# Reshaping a minibinder against a Desulfobaculum glycosyltransferase

The starting design is a 77-residue, three-helix minibinder set against a glycosyltransferase from Desulfobaculum bizertense. All structures and binding outcomes here are model predictions, not experimental findings.

Target: MGTDACEILFFVKLPLAGKVKTRLARDLGAGRAAKLYEAFAEDQLATLTSTGIPVRVCCVPMGTLADYEMWLGNQYSFEWQLGFDLGARMLAAFDGAFRRGRKRVVLTGSDAPMMQRETVLEAFDALQHRDAVFSPSPDGGYSLAGYRASGLVRDVFLEMPWSTSGVFEETCRRLNEHDASYAVLQETPDVDTLQELGRLVQSAVFGNSPMTSRDNAPRSFSLLEHWGF

Starting design: VRERERERARARGLGGLPVDPETLKKLKKEKKKVVDELKKDSAVDPSNMNPEQYELYEEALDLEELIMDMQDELARR

Folding the sequences together gives this model.
Amino acid sequence: MGTDACEILFFVKLPLAGKVKTRLARDLGAGRAAKLYEAFAEDQLATLTSTGIPVRVCCVPMGTLADYEMWLGNQYSFEWQLGFDLGARMLAAFDGAFRRGRKRVVLTGSDAPMMQRETVLEAFDALQHRDAVFSPSPDGGYSLAGYRASGLVRDVFLEMPWSTSGVFEETCRRLNEHDASYAVLQETPDVDTLQELGRLVQSAVFGNSPMTSRDNAPRSFSLLEHWGF
Amino acid sequence: VRERERERARARGLGGLPVDPETLKKLKKEKKKVVDELKKDSAVDPSNMNPEQYELYEEALDLEELIMDMQDELARR
């Protein structure tokens, strides 16, 4: 099954001061927090786009869909996130992709500027043989979740304590209860706090990858360097 | 009072709210009120909302984010 049956769902907000990265805003100010989120989202979207797999931008209801298109470019499909909690919105996005005939679908947030192209490709490879796939985050959630059409387990989206360190563990427990198979990929950290931002900056100084952290997230690191981080 | 409190919460994030279980319950009750208002008209798709419904939807999502942030902060204590 080729990449025509694959889709990436990119969850994103408009980078408006006071509306994004509110914990970081306490340390950086609302303006800088918004600019940093904007850079994170742009870097992550570039990484997703580099896979060659179609990206659908799933927008928090803020402004208009035209505002998102003006920001991120007109090469993507844009849609609203539907639902009143994160689980409902993710479930609706997966349902939409499968109704459109997609077979393997990966969903990411926009808070993981160091997400690797290879991790995204590995997720789609895993979905050839597994019902689900995850890239966990160190905070106990995940930065990437994927499902194949025959493997969507609705129970992992309902009544989930999304703001807790137990989210990934509970997701796996429910998948096991449904006899659903899943793969676990390398961790991909979200950056929501000053401490996590510090670890991001430190990774760029001491990274040993074939591609430097700065090459993976150039907009983010350019901004941080300008601010003296 | 409630509208003013919501506006303060949106403008300041957690910084302007007490971090305790009572405040969390108030935020959850407020979110439920906003969501129930939207459900009266079956307004679940932003493409079909009038401006007032869209504003309520934005408010519901802002409240959800505050709730999630407060739950995370309380869990760390």

The binder's helix 2 and the following loop gather around target Phe84. Helix 3 runs from target Pro61 toward Trp162, pairing its acidic side chains with target lysines and arginines. Below, residues belong to the binder unless marked as the target's.

## Round 1: arginine 10 to tyrosine, glutamate 64 to glutamine, aspartate 69 to glutamine, aspartate 72 to serine

Arg10, in helix 1, has no steady contact. In helix 3, Glu64 and Asp72 form salt bridges with target Arg89 and Arg23, and Asp69 hydrogen-bonds to target Thr22. The variant scores far below the starting design, with no reliable pose. Neutralizing several acids against this basic surface may be responsible.

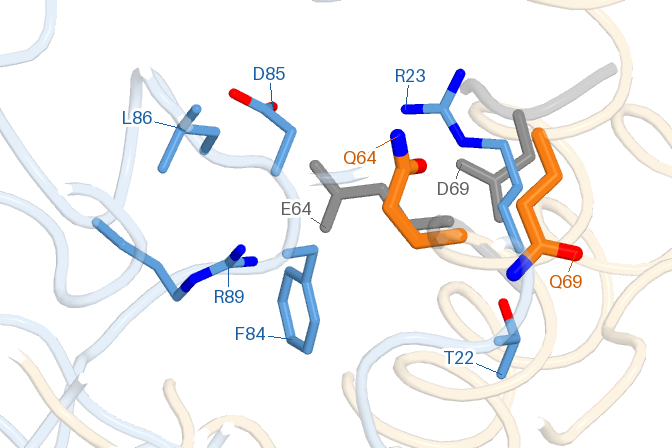
Glutamate 64 and aspartate 69 to glutamine, overlaid on the earlier pose near target Arg89 and Thr22, with old side chains gray, new ones orange and target residues blue. Dashes in these pictures mark polar contacts in a single prediction; the description keeps to bonds found in a majority of the models.

## Round 2: glutamine 71 to histidine

Gln71, in helix 3, hydrogen-bonds to target Ser163. The swap underperforms in silico. Histidine merely rests against that serine, perhaps because its ring is poorly placed to bond with this loop.

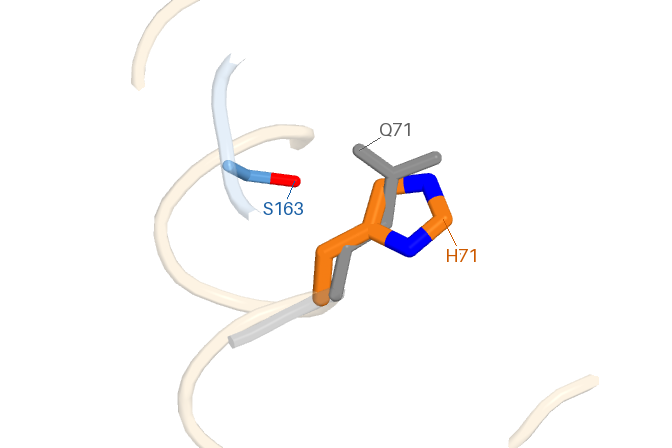
Glutamine 71 to histidine beside target Ser163.

## Round 3: leucine 14 to isoleucine

Leu14, in the first loop, grazes target Arg26. Isoleucine outperforms it in silico and is carried forward. It packs against target Arg23, while Glu58 reaches target Met62 and Glu73 pairs with target Arg26. Its earlier branching may settle the loop more favorably.

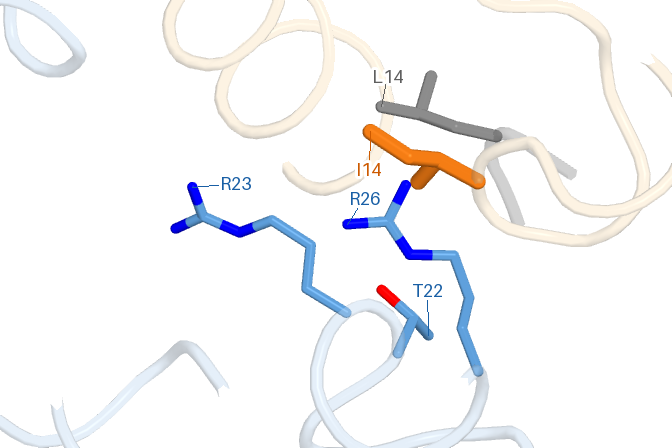
Leucine 14 to isoleucine near target Arg23 and Arg26.

## Round 4: tyrosine 57 to phenylalanine, aspartate 62 to asparagine, glutamate 64 to aspartate, glutamate 65 to tyrosine

In helix 3, Tyr57 hydrogen-bonds to the target backbone at Gln81 and Gly83, while the acids pair with target Lys19, Arg89 and Lys13, respectively. The variant falls far below the best design so far and has no dependable pose. Losing the hydroxyl and the lysines' charge partners could explain it.

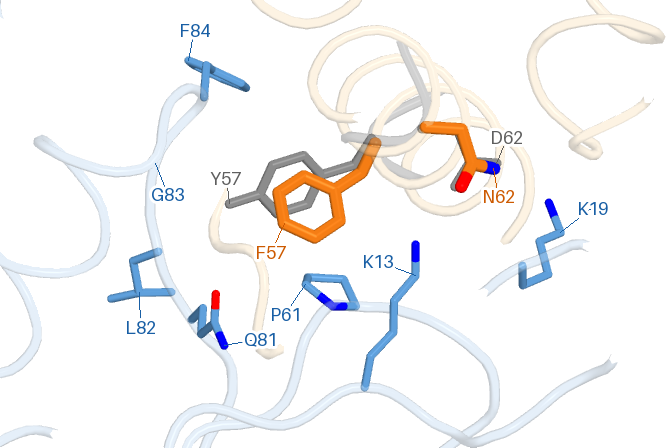
Tyrosine 57 to phenylalanine and aspartate 62 to asparagine, overlaid on the earlier pose near target Gln81, Gly83 and Lys19.

## Round 5: glycine 13 to aspartate, isoleucine 14 to aspartate, glutamine 71 to lysine, glutamate 73 to arginine

Loop residues Gly13 and Ile14 lie by target Arg26 and Arg23. Gln71 bonds to target Ser163, and Glu73 to target Arg26. Together the swaps underperform in silico. The loop aspartates make little contact, Lys71 loses the hydrogen bond, and Arg73 probably repels target Arg26.

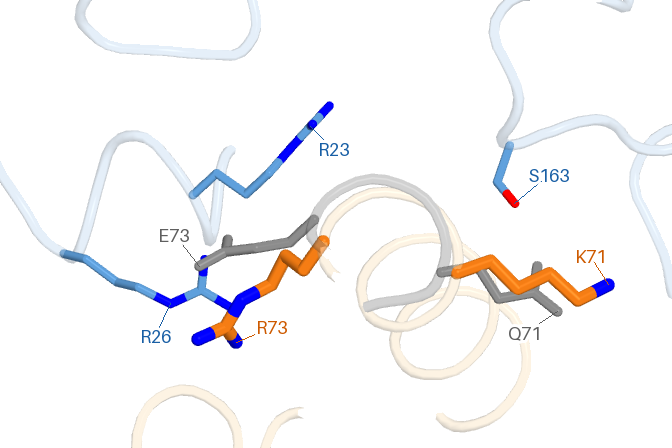
Glutamate 73 to arginine and glutamine 71 to lysine near target Arg26 and Ser163.

## Round 6: aspartate 72 to serine

Asp72 forms a salt bridge with target Arg23. The result scores below the best design so far. Serine still hydrogen-bonds to the arginine, so the charge seems useful in this particular design.

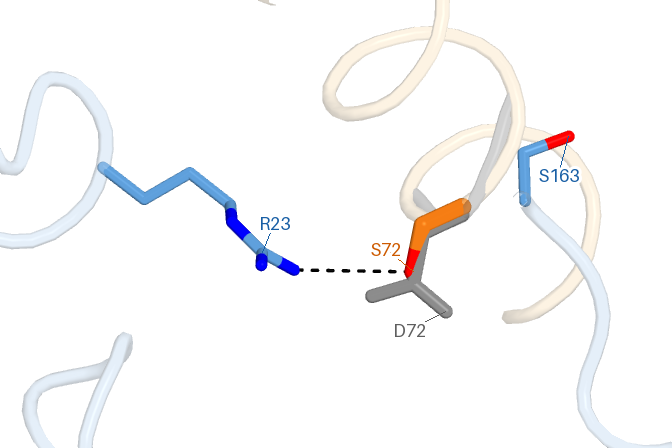
Aspartate 72 to serine beside target Arg23.

## Round 7: lysine 31 to histidine, tyrosine 54 to phenylalanine, glutamate 64 to aspartate, aspartate 72 to glycine

Lys31, in helix 2, bonds to the backbone of target Phe84. Tyr54, in helix 3, packs against target Pro61, Met62 and Trp80 and makes backbone hydrogen bonds. Glu64 and Asp72 pair with target arginines. This combination outperforms the best design so far in silico and replaces it.

His31 both bonds to and packs against target Phe84, Phe54 retains the packing without the hydrogen bonds, and Asp64 keeps its salt bridge. Gly72 gives up the pairing with target Arg23, but Leu61, Met68 and Ala75 gain contacts with target Phe84, Leu86 and Thr164. Closer packing may outweigh the lost polar contacts, though no swap can be credited alone.

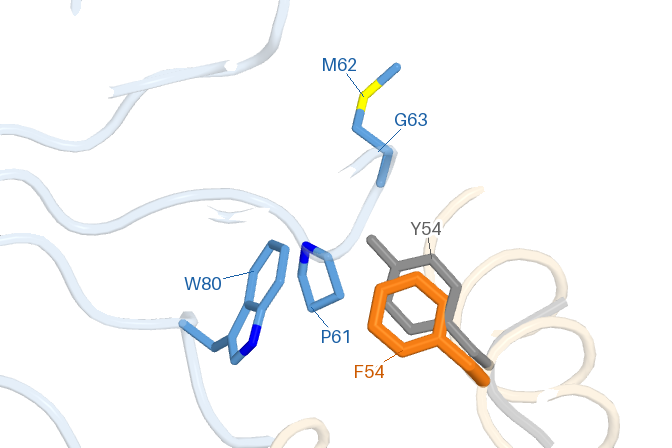
Tyrosine 54 to phenylalanine against target Pro61, Met62 and Trp80.

## Round 8: glutamine 71 to arginine

Gln71 now hydrogen-bonds to the backbone of target Trp162. Arginine performs about the same in silico and is not kept. It preserves that bond and adds packing against target Pro161 and Thr164, to no apparent benefit.

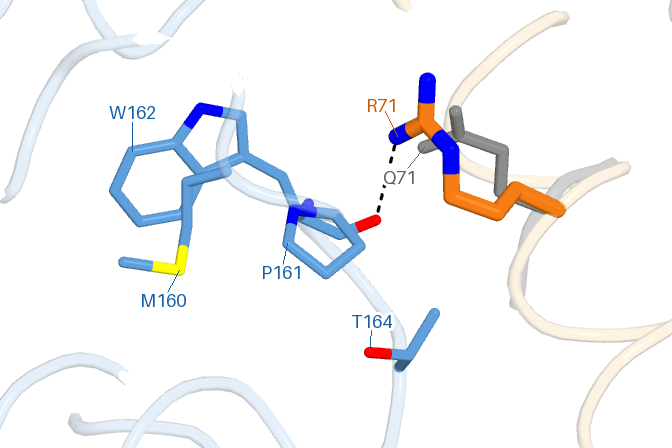
Glutamine 71 to arginine near target Pro161, Trp162 and Thr164.

## Round 9: arginine 10 to glutamine, alanine 11 to tyrosine, lysine 39 to phenylalanine

In helix 1, Arg10 brushes target Arg26 and Ala11 has no steady partner. Lys39, in helix 2, lies against target Phe84. The variant underperforms in silico by a wide margin. Phe39 still packs there and the other new residues make no lasting contact, leaving the drop unexplained.

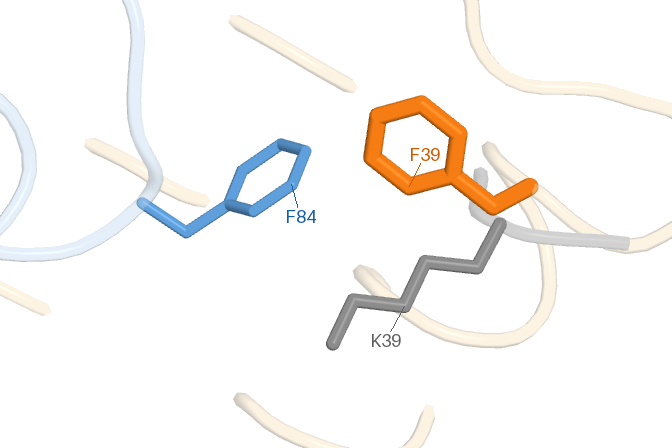
Lysine 39 to phenylalanine beside target Phe84.

## Round 10: alanine 43 to serine, proline 46 to glutamate, aspartate 62 to tyrosine

In the second loop, Ala43 skims target Phe84 and Pro46 packs against target Pro61, Trp80 and Leu82. Asp62 pairs with target Lys19. These swaps score far below the best design so far. Ser43 loses touch, Glu46 retains only the tryptophan, and Tyr62 forfeits the salt bridge. A charged residue probably suits proline's nonpolar patch poorly.

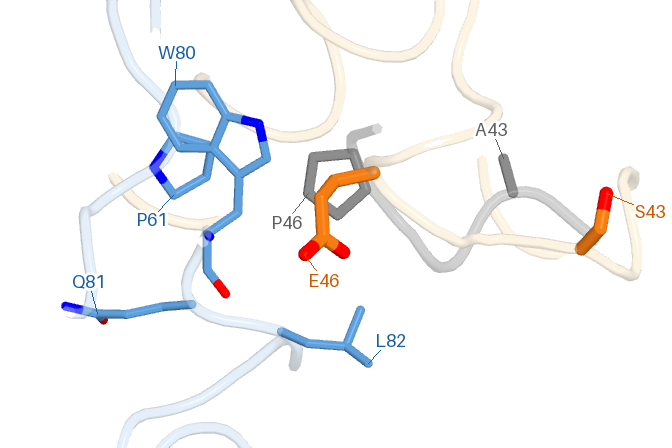
Proline 46 to glutamate and alanine 43 to serine near target Pro61, Trp80 and Leu82.

## Round 11: valine 44 to alanine, aspartate 64 to glutamate, glutamine 71 to leucine

Loop residue Val44 touches target Phe84, Asp64 pairs with target Arg89, and Gln71 bonds to target Trp162. In silico, the variant underperforms heavily. Ala44 and Glu64 keep those contacts, but Leu71 cannot make the hydrogen bond. His31 and Leu61 also leave target Phe84, suggesting a looser fit around that ring.

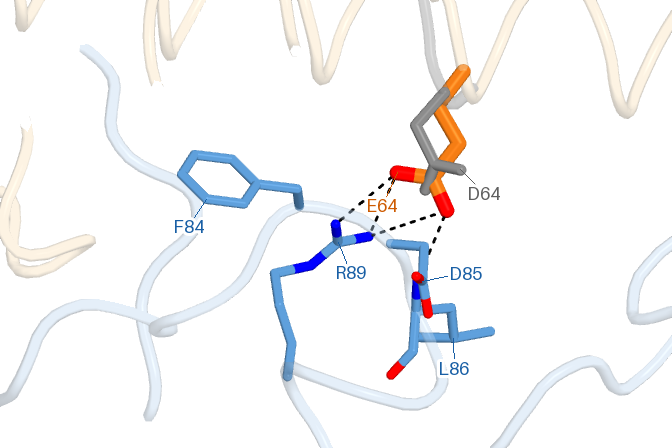
Aspartate 64 to glutamate near target Asp85, Leu86 and Arg89.

## Round 12: alanine 11 to glutamate, histidine 31 to isoleucine, tyrosine 57 to methionine, aspartate 69 to tyrosine

Ala11 has no steady contact, His31 and Tyr57 bond to the target backbone around Phe84, and Asp69 grazes target Thr22 and Arg23. This set scores below the best design so far. Glu11 finds no partner, while Tyr69 gains a hydrogen bond to target Arg26. Ile31 and Met57 lose the backbone bonds, which is the likely cost.

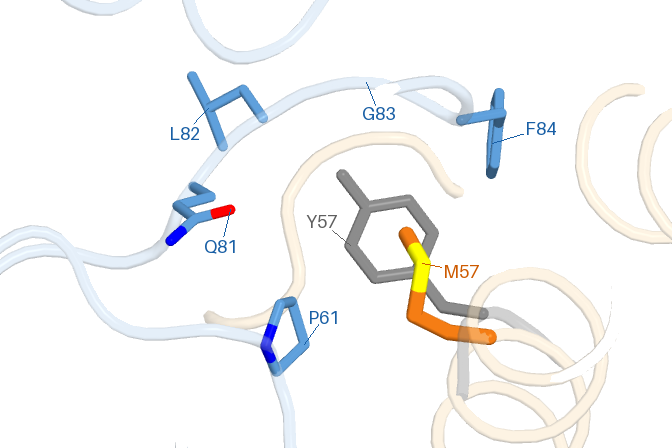
Tyrosine 57 to methionine near target Pro61, Gly83 and Phe84.

## Round 13: aspartate 69 to methionine, glutamine 71 to arginine, alanine 75 to glutamate

Along helix 3, Asp69 makes only glancing contacts, Gln71 bonds to target Trp162, and Ala75 rests on target Thr164. The variant scores above the best design so far and is carried forward. Met69 just brushes target Thr22, and Arg71 repeats its round 8 contacts. Glu75 hydrogen-bonds to the backbone and side chain of target Ser165. Since arginine alone made little difference, glutamate is a plausible but unisolated source of the gain.

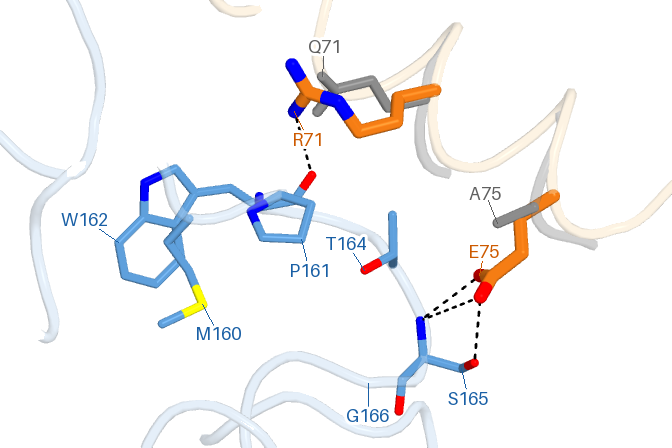
Glutamine 71 to arginine and alanine 75 to glutamate along target Pro161 to Ser165.

## Round 14: arginine 10 to tryptophan, glutamate 30 to serine, methionine 70 to valine

These residues, one in each helix, have no steady target contact. The variant is about level with the best design so far in silico and is set aside. The replacements also stay clear of the target, which probably explains the tolerance.

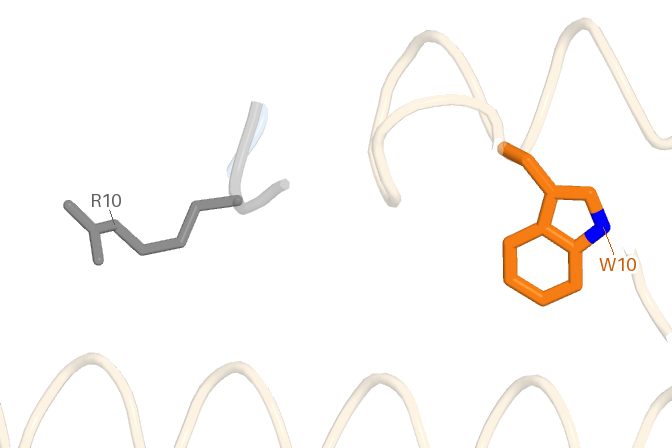
Arginine 10 to tryptophan, with the old binder overlaid on the new pose and no target residue close enough to draw.

## Round 15: valine 44 to proline, alanine 60 to arginine, arginine 71 to proline, glutamate 73 to aspartate

Val44 packs against target Phe84, which Ala60 of helix 3 grazes. Arg71 bonds to target Trp162, and Glu73 currently lacks a partner. The swaps underperform severely in silico, yielding no trustworthy pose. Proline may disrupt helix 3, and Arg60 may crowd target Phe84.

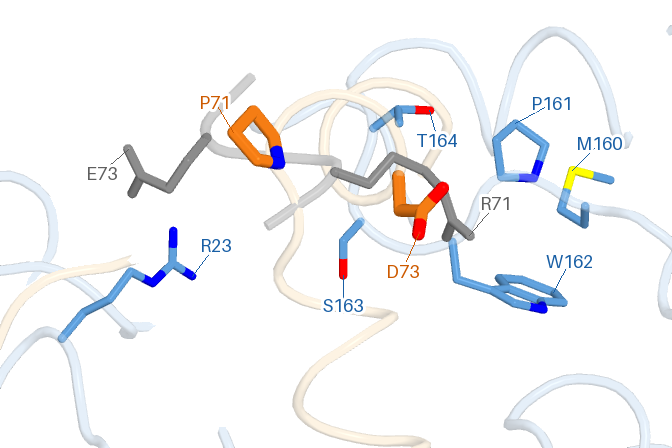
Arginine 71 to proline and glutamate 73 to aspartate, overlaid on the earlier pose near target Trp162 and Arg23.

## Round 16: isoleucine 14 to arginine, proline 46 to aspartate, arginine 71 to alanine, glutamate 75 to alanine

Ile14 brushes target Arg26, Pro46 sits against target Trp80 and its neighbors, and Arg71 and Glu75 bond to target Trp162 and Ser165. The variant scores far below the best design so far, and its placement is uncertain. Putting charge on the nonpolar patch while removing those hydrogen bonds probably weakens separate anchors at once.

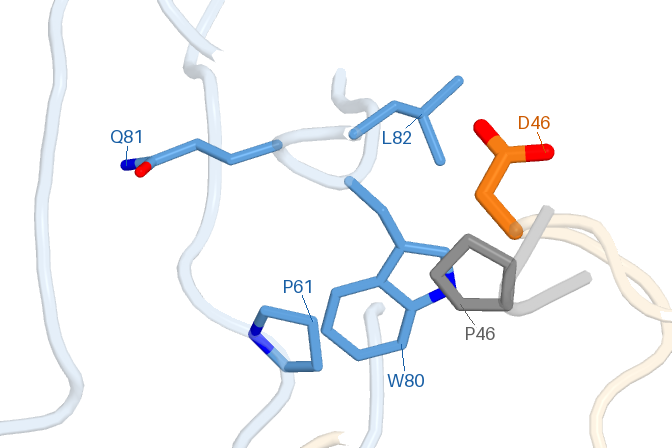
Proline 46 to aspartate near target Pro61, Trp80 and Leu82.

## Round 17: isoleucine 14 to leucine, lysine 26 to glutamate, arginine 71 to glutamine, glutamate 75 to alanine

Ile14 grazes target Arg26, Lys26 in helix 2 has no steady contact, and Arg71 and Glu75 hold the target loop around Trp162 and Ser165. The combination underperforms in silico. Leu14 and Glu26 make no lasting contact, Gln71 only skims the loop, and Ala75 just packs against target Thr164. The lost hydrogen bonds are the likeliest cause.

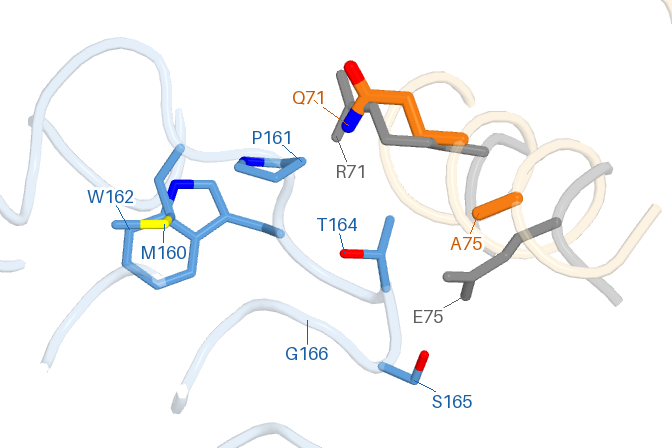
Arginine 71 to glutamine and glutamate 75 to alanine along target Pro161 to Ser165.

## What this target wants from a binder

The best design overall comes from round 13 and also carries the swaps from rounds 3 and 7. It scores far above the starting design, with a confidently predicted interface.

Final design: VRERERERARARGIGGLPVDPETLKKLKKEHKKVVDELKKDSAVDPSNMNPEQFELYEEALDLDELIMMMRGELERR

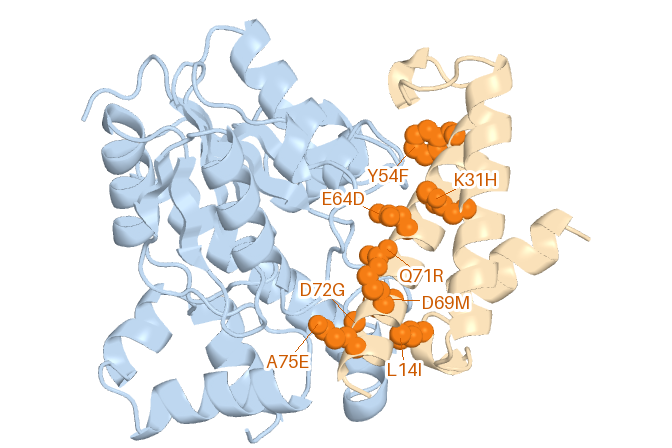
The final complex, with the target pale blue, the binder pale orange and side chains that differ from the start as orange spheres.

The predictions favor enclosing target Phe84 with His31, Val35, Leu38, Lys39, Val44, Tyr57 and Leu61, with side chains at 31 and 57 that can also hydrogen-bond to the target backbone. The patch around target Pro61 and Trp80 suits nonpolar rings such as Pro46 and Phe54.

Along helix 3, they favor acids at 58, 62, 64 and 65, facing target Lys19, Arg89 and Lys13. Met68 packs against target Leu86 and Trp162, while a hydrogen-bond donor at 71 and glutamate at 75 engage the target's Trp162 and Ser165. Isoleucine is preferred to leucine at 14.

They disfavor neutralizing several acids together, an acid at 46, proline within helix 3, and added positive charge near target Arg26. Most of these warnings come from combined swaps, so each individual effect remains an inference.